# Tuning a minibinder against an HxlR family regulator

The target is an HxlR family transcriptional regulator from Dyadobacter, possibly just one domain of it: MPEADDLKYLRDTLHVMSGKWKLPIMLALSQGNLRFNQIKKYIPGITSRTLTRELRELEMNKIIIRKPHPEGFVGMEYEVTDYCRSFDPVISSMIEWGKRHRQAI

The starting design is an 89-residue minibinder: MKEESRKRIRRILELLREDENKAKDEYFNFADDIIDNGNFDEDEKRIAKGLFKIFSLFFDKEKSEEEKEELIEKYMDELLEKYKELINQ

Predicted starting complex, target first:
């Protein structure tokens, strides 16, 4: 094993970011889709029930924050926390690997 | 308020009792229209703000499900008491 701590850190990352929907939600937010229905439209196949659950989990783990819409009386916007903004390059790398993988199969 | 908005508001309230996820879809479509379109009067906006109090509870991470249900019922009753004549006109 190259480093015992590497597996632990990888598992910590997977614990927080695992599942079918969390990384797609973060990608949607990075693309400017900050309101509930905007996020839902960006991610084909996600249900309102699933999106609600995933957003609560991401907020609970401090990956995203929920803010009132700038008008201040209807709706809300979601935003990736500054701490978790550092994950954007990881998502980019996963996308690039996925492109190469699809070409190979 | 526009008759179209009245129908949408009644539909959202009806769905809250039948299908929470469809209610969310309808409410957030209505809210997005208010945000993106300047063709809504103050009554429509006030009712939408009242609905927002209800729908934000579905995303609350601190309250128990029992507390959320109690608050949803309370806020629903308050909204209907205040705006029932506008909604049912």
């Amino acid at each position: 094993m190259p480093e015992a701590d590497d597996l632990k850190y990888l598992r910590d990352t997977l614990h927080v970011m695992s599942g079918k929907w969390k990384l797609p939600i973060m990608l949607a937010l990075s693309q400017g889709n900050l309101r509930f229905n905007q996020i839902k439209k960006y991610i084909p196949g996600i249900t309102s029930r699933t999106l609600t659950r995933e957003l609560r989990e991401l907020e609970m783990n401090k990956i995203i924050i929920r803010k009132p819409h700038p008008e201040g009386f209807v709706g809300m916007e979601y935003e990736v926390t500054d701490y978790c903004r550092s994950f954007d390059p990881v998502i980019s790398s996963m996308i690039e690997w996925g492109k190469r993988h699809r070409q190979a199969i | 308020m526009k008759e179209e908005s009245r129908k949408r508001i009644r539909r959202i309230l009806e769905l809250l009792r039948e299908d929470e996820n469809k209610a969310k879809d309808e409410y957030f479509n209505f809210a997005d229209d208010i945000i993106d379109n300047g063709n809504f009067d103050e009554d429509e906006k006030r009712i939408a703000k009242g609905l927002f109090k209800i729908f934000s509870l579905f995303f609350d991470k601190e309250k128990s499900e029992e507390e959320k249900e109690e608050l949803i019922e309370k806020y629903m009753d308050e909204l209907l008491e205040k705006y029932k004549e506008l909604i049912n006109q």

The site spans helices, strands and loops of the target. Its hydrophobic side chains include F36, M60 and M76, along with F73 and V74 on a loop. Its polar residues include N37, S48 and T52, and R35, K40, R49, R56 and R66 supply positive charge. The binder faces this surface mainly with helices 2 and 3.

All structures and outcomes here are computed predictions, untested by experiment. Each step mutates the current lead, the best design so far, and is compared with it.

## Step 1: I35V and D36E

On helix 2, binder I35 rests against target R35, H69 and V74, while binder D36 forms a salt bridge with that same arginine. With I35V and D36E, the design is predicted to bind far more weakly.

No reliable binding pose emerges. Both mutations are conservative, so side-chain length may matter here, though either could be responsible. The starting design remains the current lead.

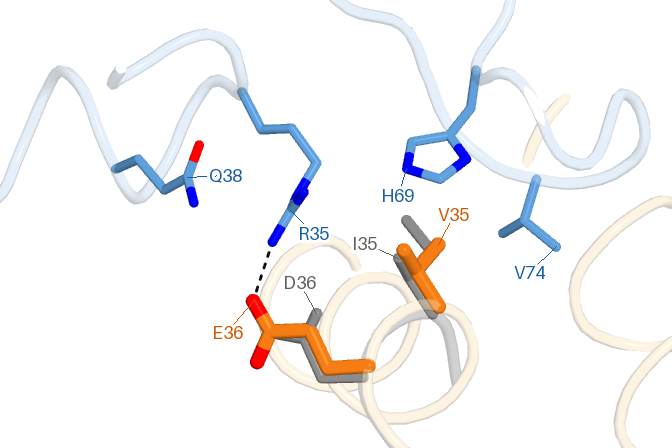
I35V and D36E near target R35, Q38, H69 and V74, with old side chains in gray, new ones in orange and target residues in blue. These views use one predicted model apiece and draw its polar contacts as dashes; a bond that most other predictions lack is treated as absent in the text.

## Step 2: N29D and S56N

N29D changes a helix 2 residue that hydrogen bonds to target N37. S56N lengthens a helix 3 residue that only grazes target R66 and M76. The result is predicted to bind more tightly and becomes the current lead.

Binder D29 keeps the bond to target N37, and binder N56 now hydrogen bonds to target R66. The longer reach may help, as may added negative charge facing a basic site.

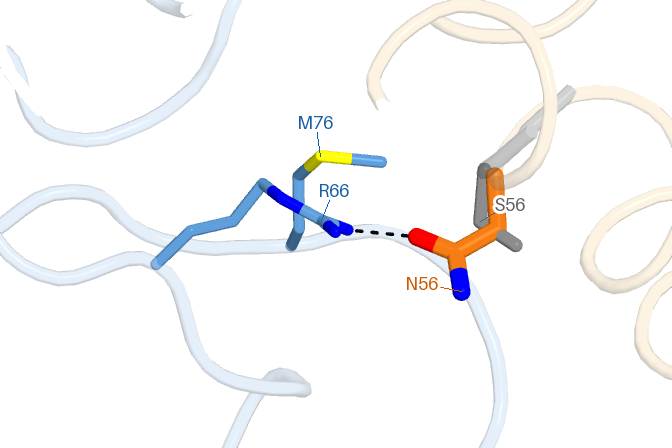
S56N beside target R66 and M76.

## Step 3: D32Q and I35W

D32Q neutralizes a helix 2 residue that packs against target R35 and forms a salt bridge with it. I35W enlarges the side chain touching target R35, H69 and V74. Predicted binding is much weaker, and both mutations are dropped.

The binder cannot be placed with confidence. Glutamine cannot make the salt bridge, and tryptophan may be too bulky to sit against the target's loops.

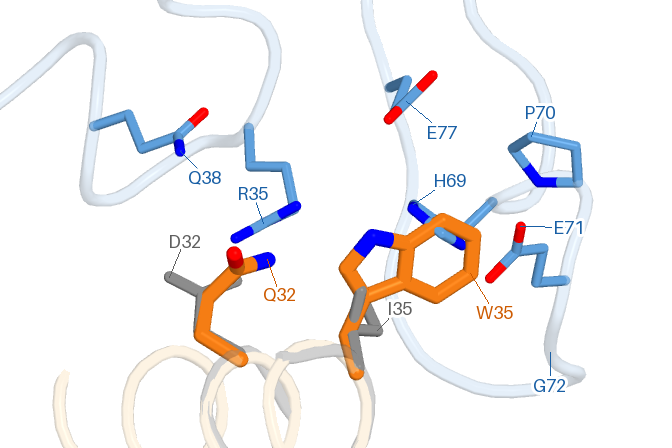
I35W and D32Q laid onto the earlier design's pose, near target R35, Q38, H69 and E77.

## Step 4: F52Y, N56E and F59D

All three mutations fall on helix 3. Binder F52 lies against target V74, G75 and M76, binder N56 bonds to target R66, and binder F59 contacts target F36, T52, R66 and M76. This variant is predicted to bind far more weakly and is set aside.

Its pose is uncertain. F59D is a plausible culprit, since burying a charge against hydrophobic residues is costly, but the other mutations may contribute.

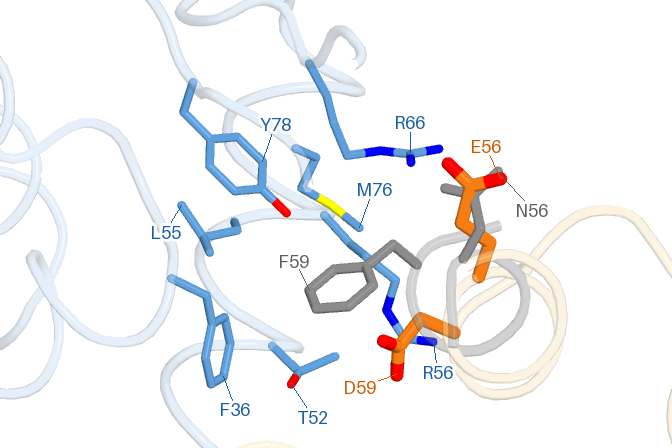
F59D and N56E overlaid on the earlier design's pose, with target F36, T52, R66 and M76.

## Step 5: I35M and F59D

I35M puts a flexible side chain where isoleucine meets target R35, H69 and V74. F59D again removes the ring beside target F36 and M76. The prediction is for much weaker binding, so the current lead stands.

There is no dependable pose to inspect. A second loss involving F59D adds to the suspicion that the ring matters, without clearing I35M.

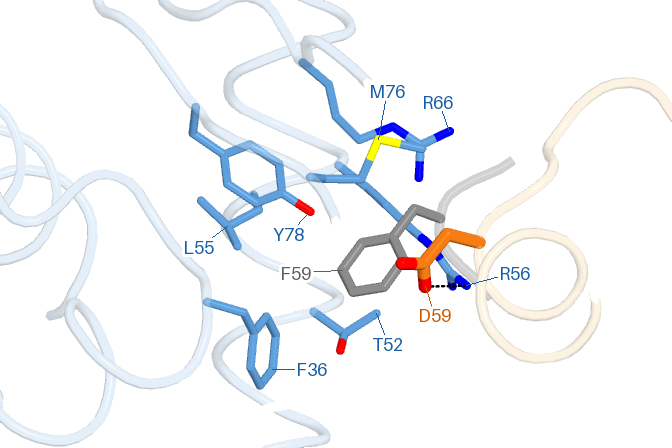
F59D among target F36, T52, L55, R66, M76 and Y78.

## Step 6: N21D, K24L and K61P

On helix 2, binder N21 touches target S48 and R49 and bonds to the latter's backbone, while binder K24 hydrogen bonds to target T52. In the loop after helix 3, binder K61 touches target M60 and forms a salt bridge with target E59. The triple mutant is predicted to bind more tightly and takes over as the current lead.

Binder D21 bonds to the backbone of target S48 and R49, binder L24 leans on target S48, and binder P61 meets target R56 and M60. Elsewhere, binder Y27 gains a hydrogen bond to the backbone of target V74, and binder D25 loses its backbone bond to target N37. Aspartate suits the exposed amides at the start of a helix, where target S48 and R49 sit, which may explain part of the gain.

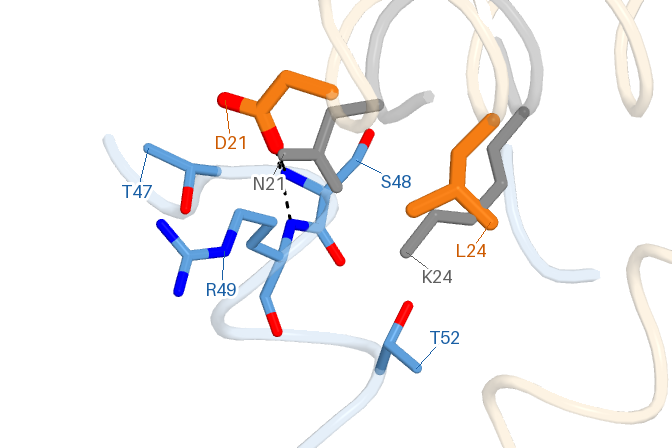
N21D and K24L with target T47, S48, R49 and T52.

## Step 7: F28W, I34L and F52K

Binder F28 and I34, on helix 2, touch target F36 and V74 respectively, and binder F52 covers target V74 through M76. With all three mutated, the design is predicted to bind far more weakly and is discarded.

Binder W28 reaches target F36 and M76, and binder L34 still touches target V74. So does binder K52, which also bonds to the backbone of target F73. However, binder Y27, I35 and A48 lose their contacts with target V74, suggesting a disturbed fit around that loop.

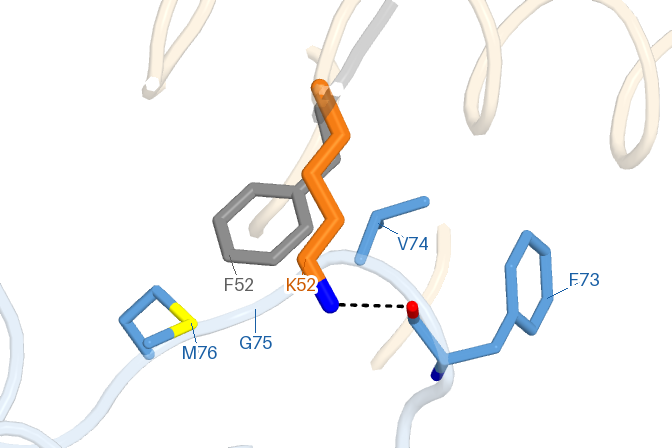
F52K beside target F73, V74, G75 and M76.

## Step 8: D29L and F59R

D29L removes a hydrogen-bonding partner of target N37, and F59R replaces the ring against target F36, T52, R66 and M76. Binding is predicted to weaken sharply, and neither mutation is kept.

No convincing complex forms. Leucine cannot supply the side-chain hydrogen bond, and arginine may be repelled by target R66.

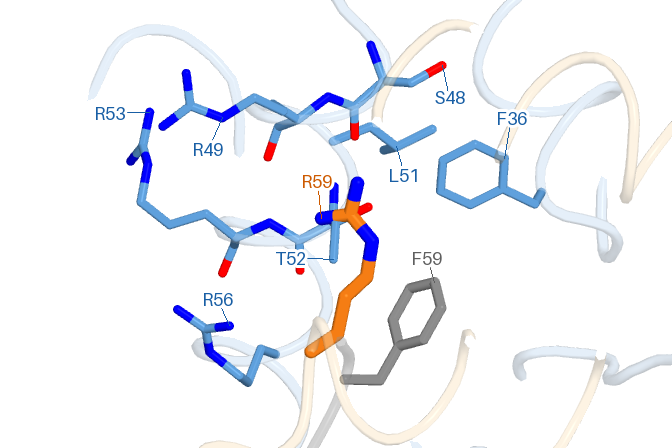
F59R placed on the earlier design's pose, near target F36, S48, R49, T52 and R56.

## Step 9: Y27D, F28A and I35A

Three helix 2 side chains shrink. Binder Y27 bonds to the backbone of target V74, binder F28 touches target F36, and binder I35 meets target R35, H69 and V74. The variant is predicted to bind much more weakly, leaving the current lead in place.

Its placement is unreliable. Losing so much hydrophobic surface at once is a likely cause.

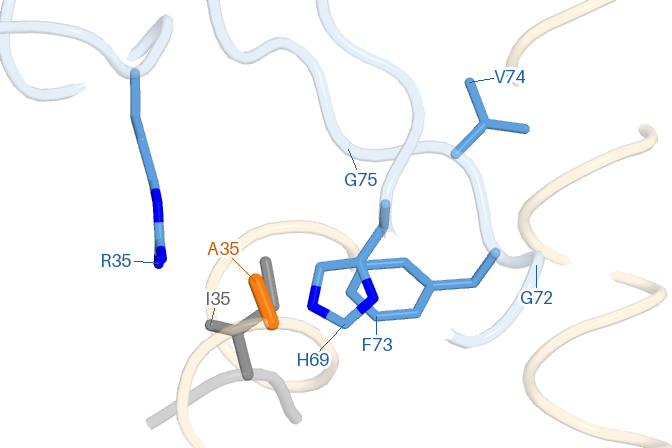
I35A with target R35, H69, F73 and V74.

## Step 10: Y27R, K49R and D60N

Y27R replaces the tyrosine bonded to target V74. Binder K49, on helix 3, only brushes target F73 and V74, and binder loop residue D60 scarcely reaches target R56. This combination is predicted to bind more weakly and is not carried forward.

Binder R49 packs against target F73 and bonds to the backbone of target E71, which also gains a salt bridge with binder K45. But binder R27 merely skims target M76, binder N60 has no lasting contact, and binder A31, I34 and I35 leave target V74. The new contacts apparently do not make up for releasing that valine.

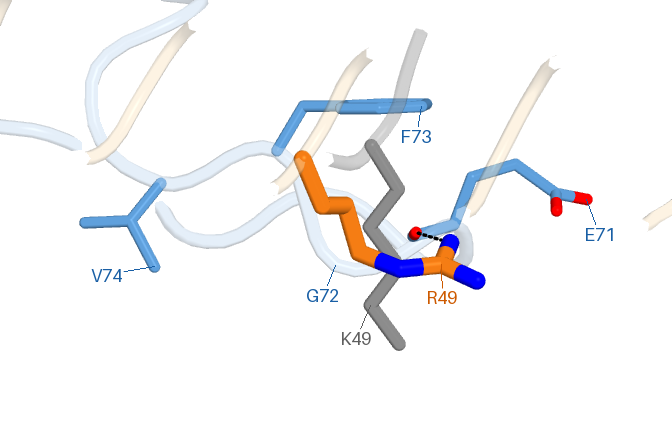
K49R alongside target E71, G72, F73 and V74.

## Step 11: L24Q and K68W

Binder L24 rests on target S48, while binder K68, on helix 4, sits near the like charge of target R56. Mutating both gives far weaker predicted binding, so the current lead holds.

Binder Q24 hydrogen bonds to target T52, and binder W68 hardly reaches target R56. Binder D21 loses its bond to target S48, and binder Y27 and A48 lose target V74. Both polar residues seen at binder position 24 bond to target T52 in less favored designs, hinting that leucine fits better, though the tryptophan could also be at fault.

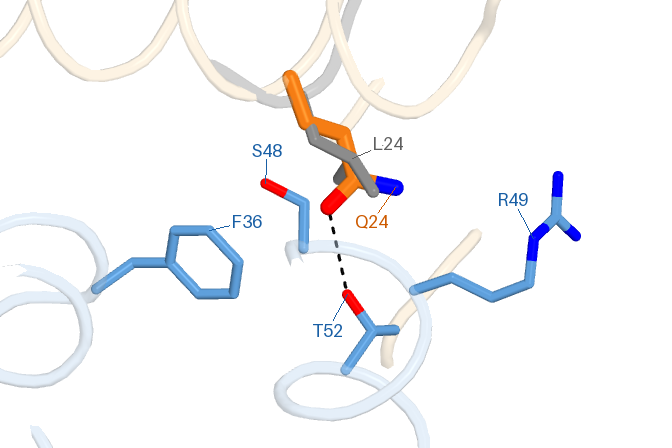
L24Q near target F36, S48, R49 and T52.

## Step 12: D25E, I34L and D60E

Binder D25, on helix 2, forms a salt bridge with target K40 and a hydrogen bond with target S48. Binder I34 touches target V74, and binder D60 grazes target R56. The variant is predicted to bind about as tightly as the current lead, which stays.

Binder E25 trades its contacts for a backbone bond to target N37, binder L34 eases away from target V74, and binder E60 gains a salt bridge with target R66. Gains and losses may cancel. I34L also now seems a less likely cause of the loss in step 7.

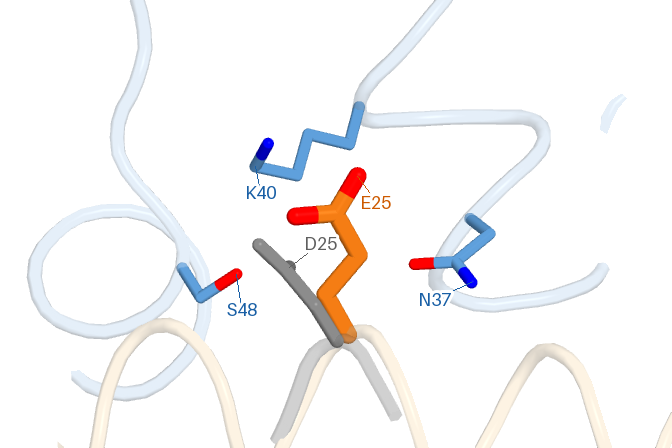
D25E with target N37, K40 and S48.

## Step 13: F28N and F59N

Binder F28 and F59 both touch target F36, with the latter also meeting target T52, R66 and M76. With asparagine at both positions, the design is predicted to bind far more weakly and is dropped.

Binder N28 still touches target F36, and binder N59 makes a backbone bond to target R66. Binder D21 loses its bonds to target S48 and R49, and binder L24 leaves target S48. Small polar side chains probably cannot fill the space the rings occupy.

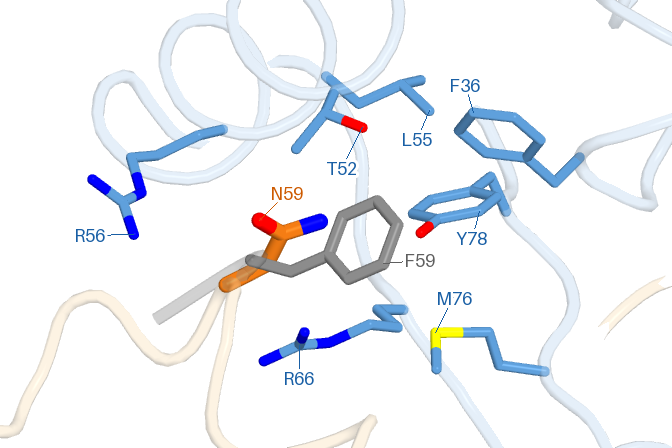
F59N amid target F36, T52, L55, R66, M76 and Y78.

## Step 14: Y27D and F52L

Both mutations face the same target loop: binder Y27 bonds to the backbone of target V74, and binder F52 covers target V74, G75 and M76. Predicted binding falls steeply, and the current lead is unchanged.

No trustworthy pose results. Leucine is still hydrophobic, so ring shape may matter at binder position 52, or losing the tyrosine may be enough by itself.

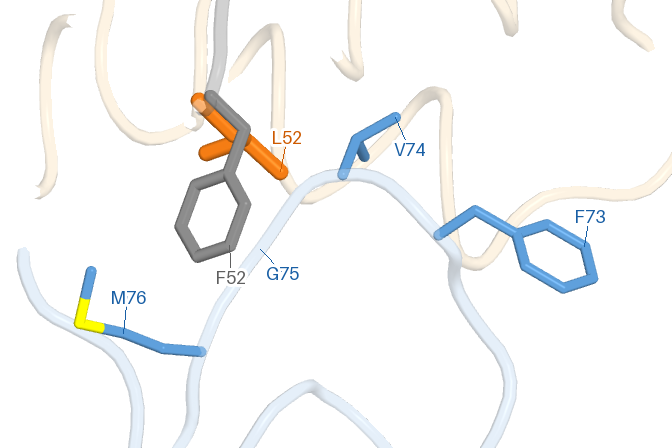
F52L superimposed on the earlier design's pose, with target F73, V74, G75 and M76.

## Step 15: K45M, R46E and K68I

On helix 3, binder K45 lightly touches target V74 and binder R46 has no stable target contact. Binder K68 lies near positively charged target R56. Together, these mutations give a design predicted to bind more tightly, the new current lead.

The new side chains make little or no contact, so they offer no direct explanation. Elsewhere, binder L24, D32 and F52 gain contacts with target R49, N37 and F73 respectively, while binder F58 and P61 lose theirs with target R56. Shedding positive charge may reduce repulsion from the basic site.

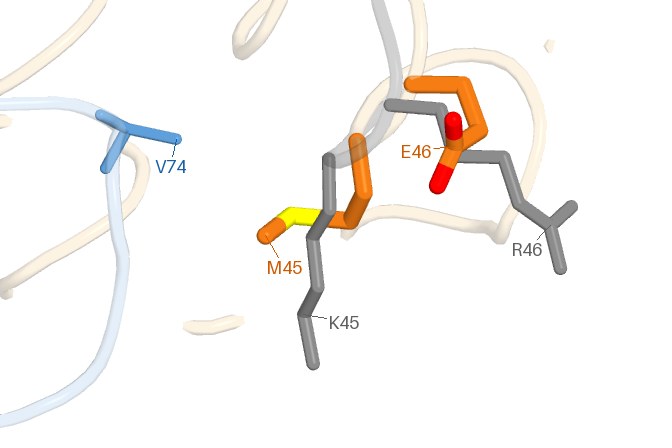
K45M and R46E shown with target V74.

## Step 16: M45K, F55V and I72K

M45K restores lysine where methionine skims target V74. Binder F55 on helix 3 and I72 on helix 4 have no persistent target contacts. Predicted binding is essentially unchanged, and the current lead is retained.

Binder K45 now touches target F73, while binder V55 and K72 stay out of contact. That gain may be offset by binder F52 losing target F73, and binder E20 and L24 losing target R49.

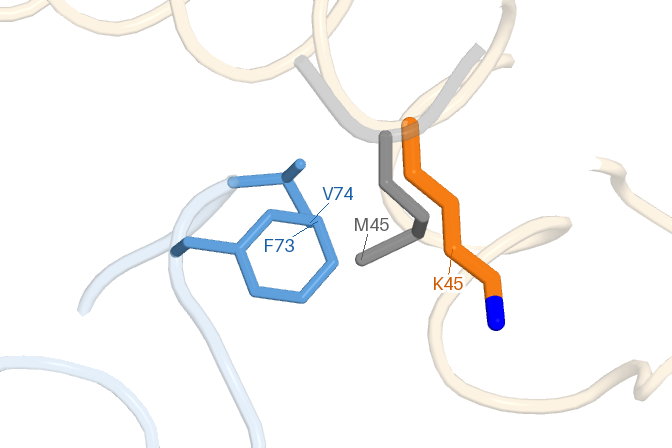
M45K next to target F73 and V74.

## The final design

The best design overall comes from step 15: MKEESRKRIRRILELLREDEDKALDEYFDFADDIIDNGNFDEDEMEIAKGLFKIFNLFFDPEKSEEEIEELIEKYMDELLEKYKELINQ

It carries N21D, K24L, N29D, K45M, R46E, S56N, K61P and K68I. It is predicted to bind far more tightly than the starting design, and its interface is modelled with confidence.

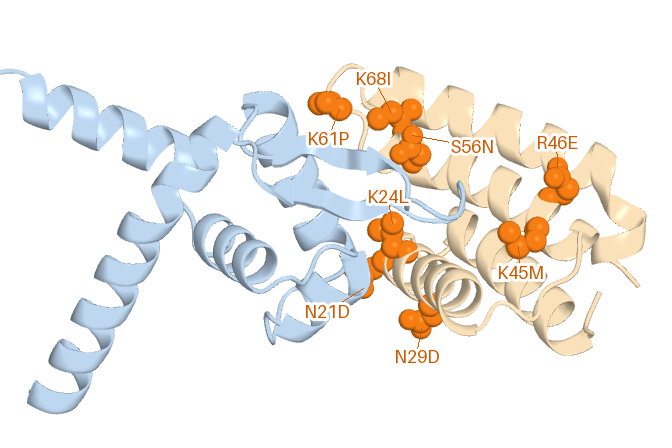
The final complex, with the target in pale blue, the binder in pale orange and side chains that differ from the start as orange spheres.

## What this target wants

Because every step combines mutations, preferences at single positions are inferences.

The predictions favor an aromatic center, with binder F28 against target F36 and binder F59 among target F36, T52, L55, R66, M76 and Y78. They also favor a close fit around target V74, built from aromatic Y27 and F52 and aliphatic I34, I35 and A48 on the binder.

Around this center, the predictions favor acidic and hydrogen-bonding side chains. Binder D21 meets the backbone of target S48 and R49, with hydrophobic binder L24 alongside. Binder E20 pairs with target R49, binder D25 with target K40, and binder D32 and D36 with target R35. Binder D29 and N56 hydrogen bond to target N37 and R66 respectively. Less positive charge at the binder's margins may help too.

The predictions argue against small, polar or charged replacements for the binder's interface rings, against reshaping binder I35, and against gaining polar contacts at the cost of the fit around target V74.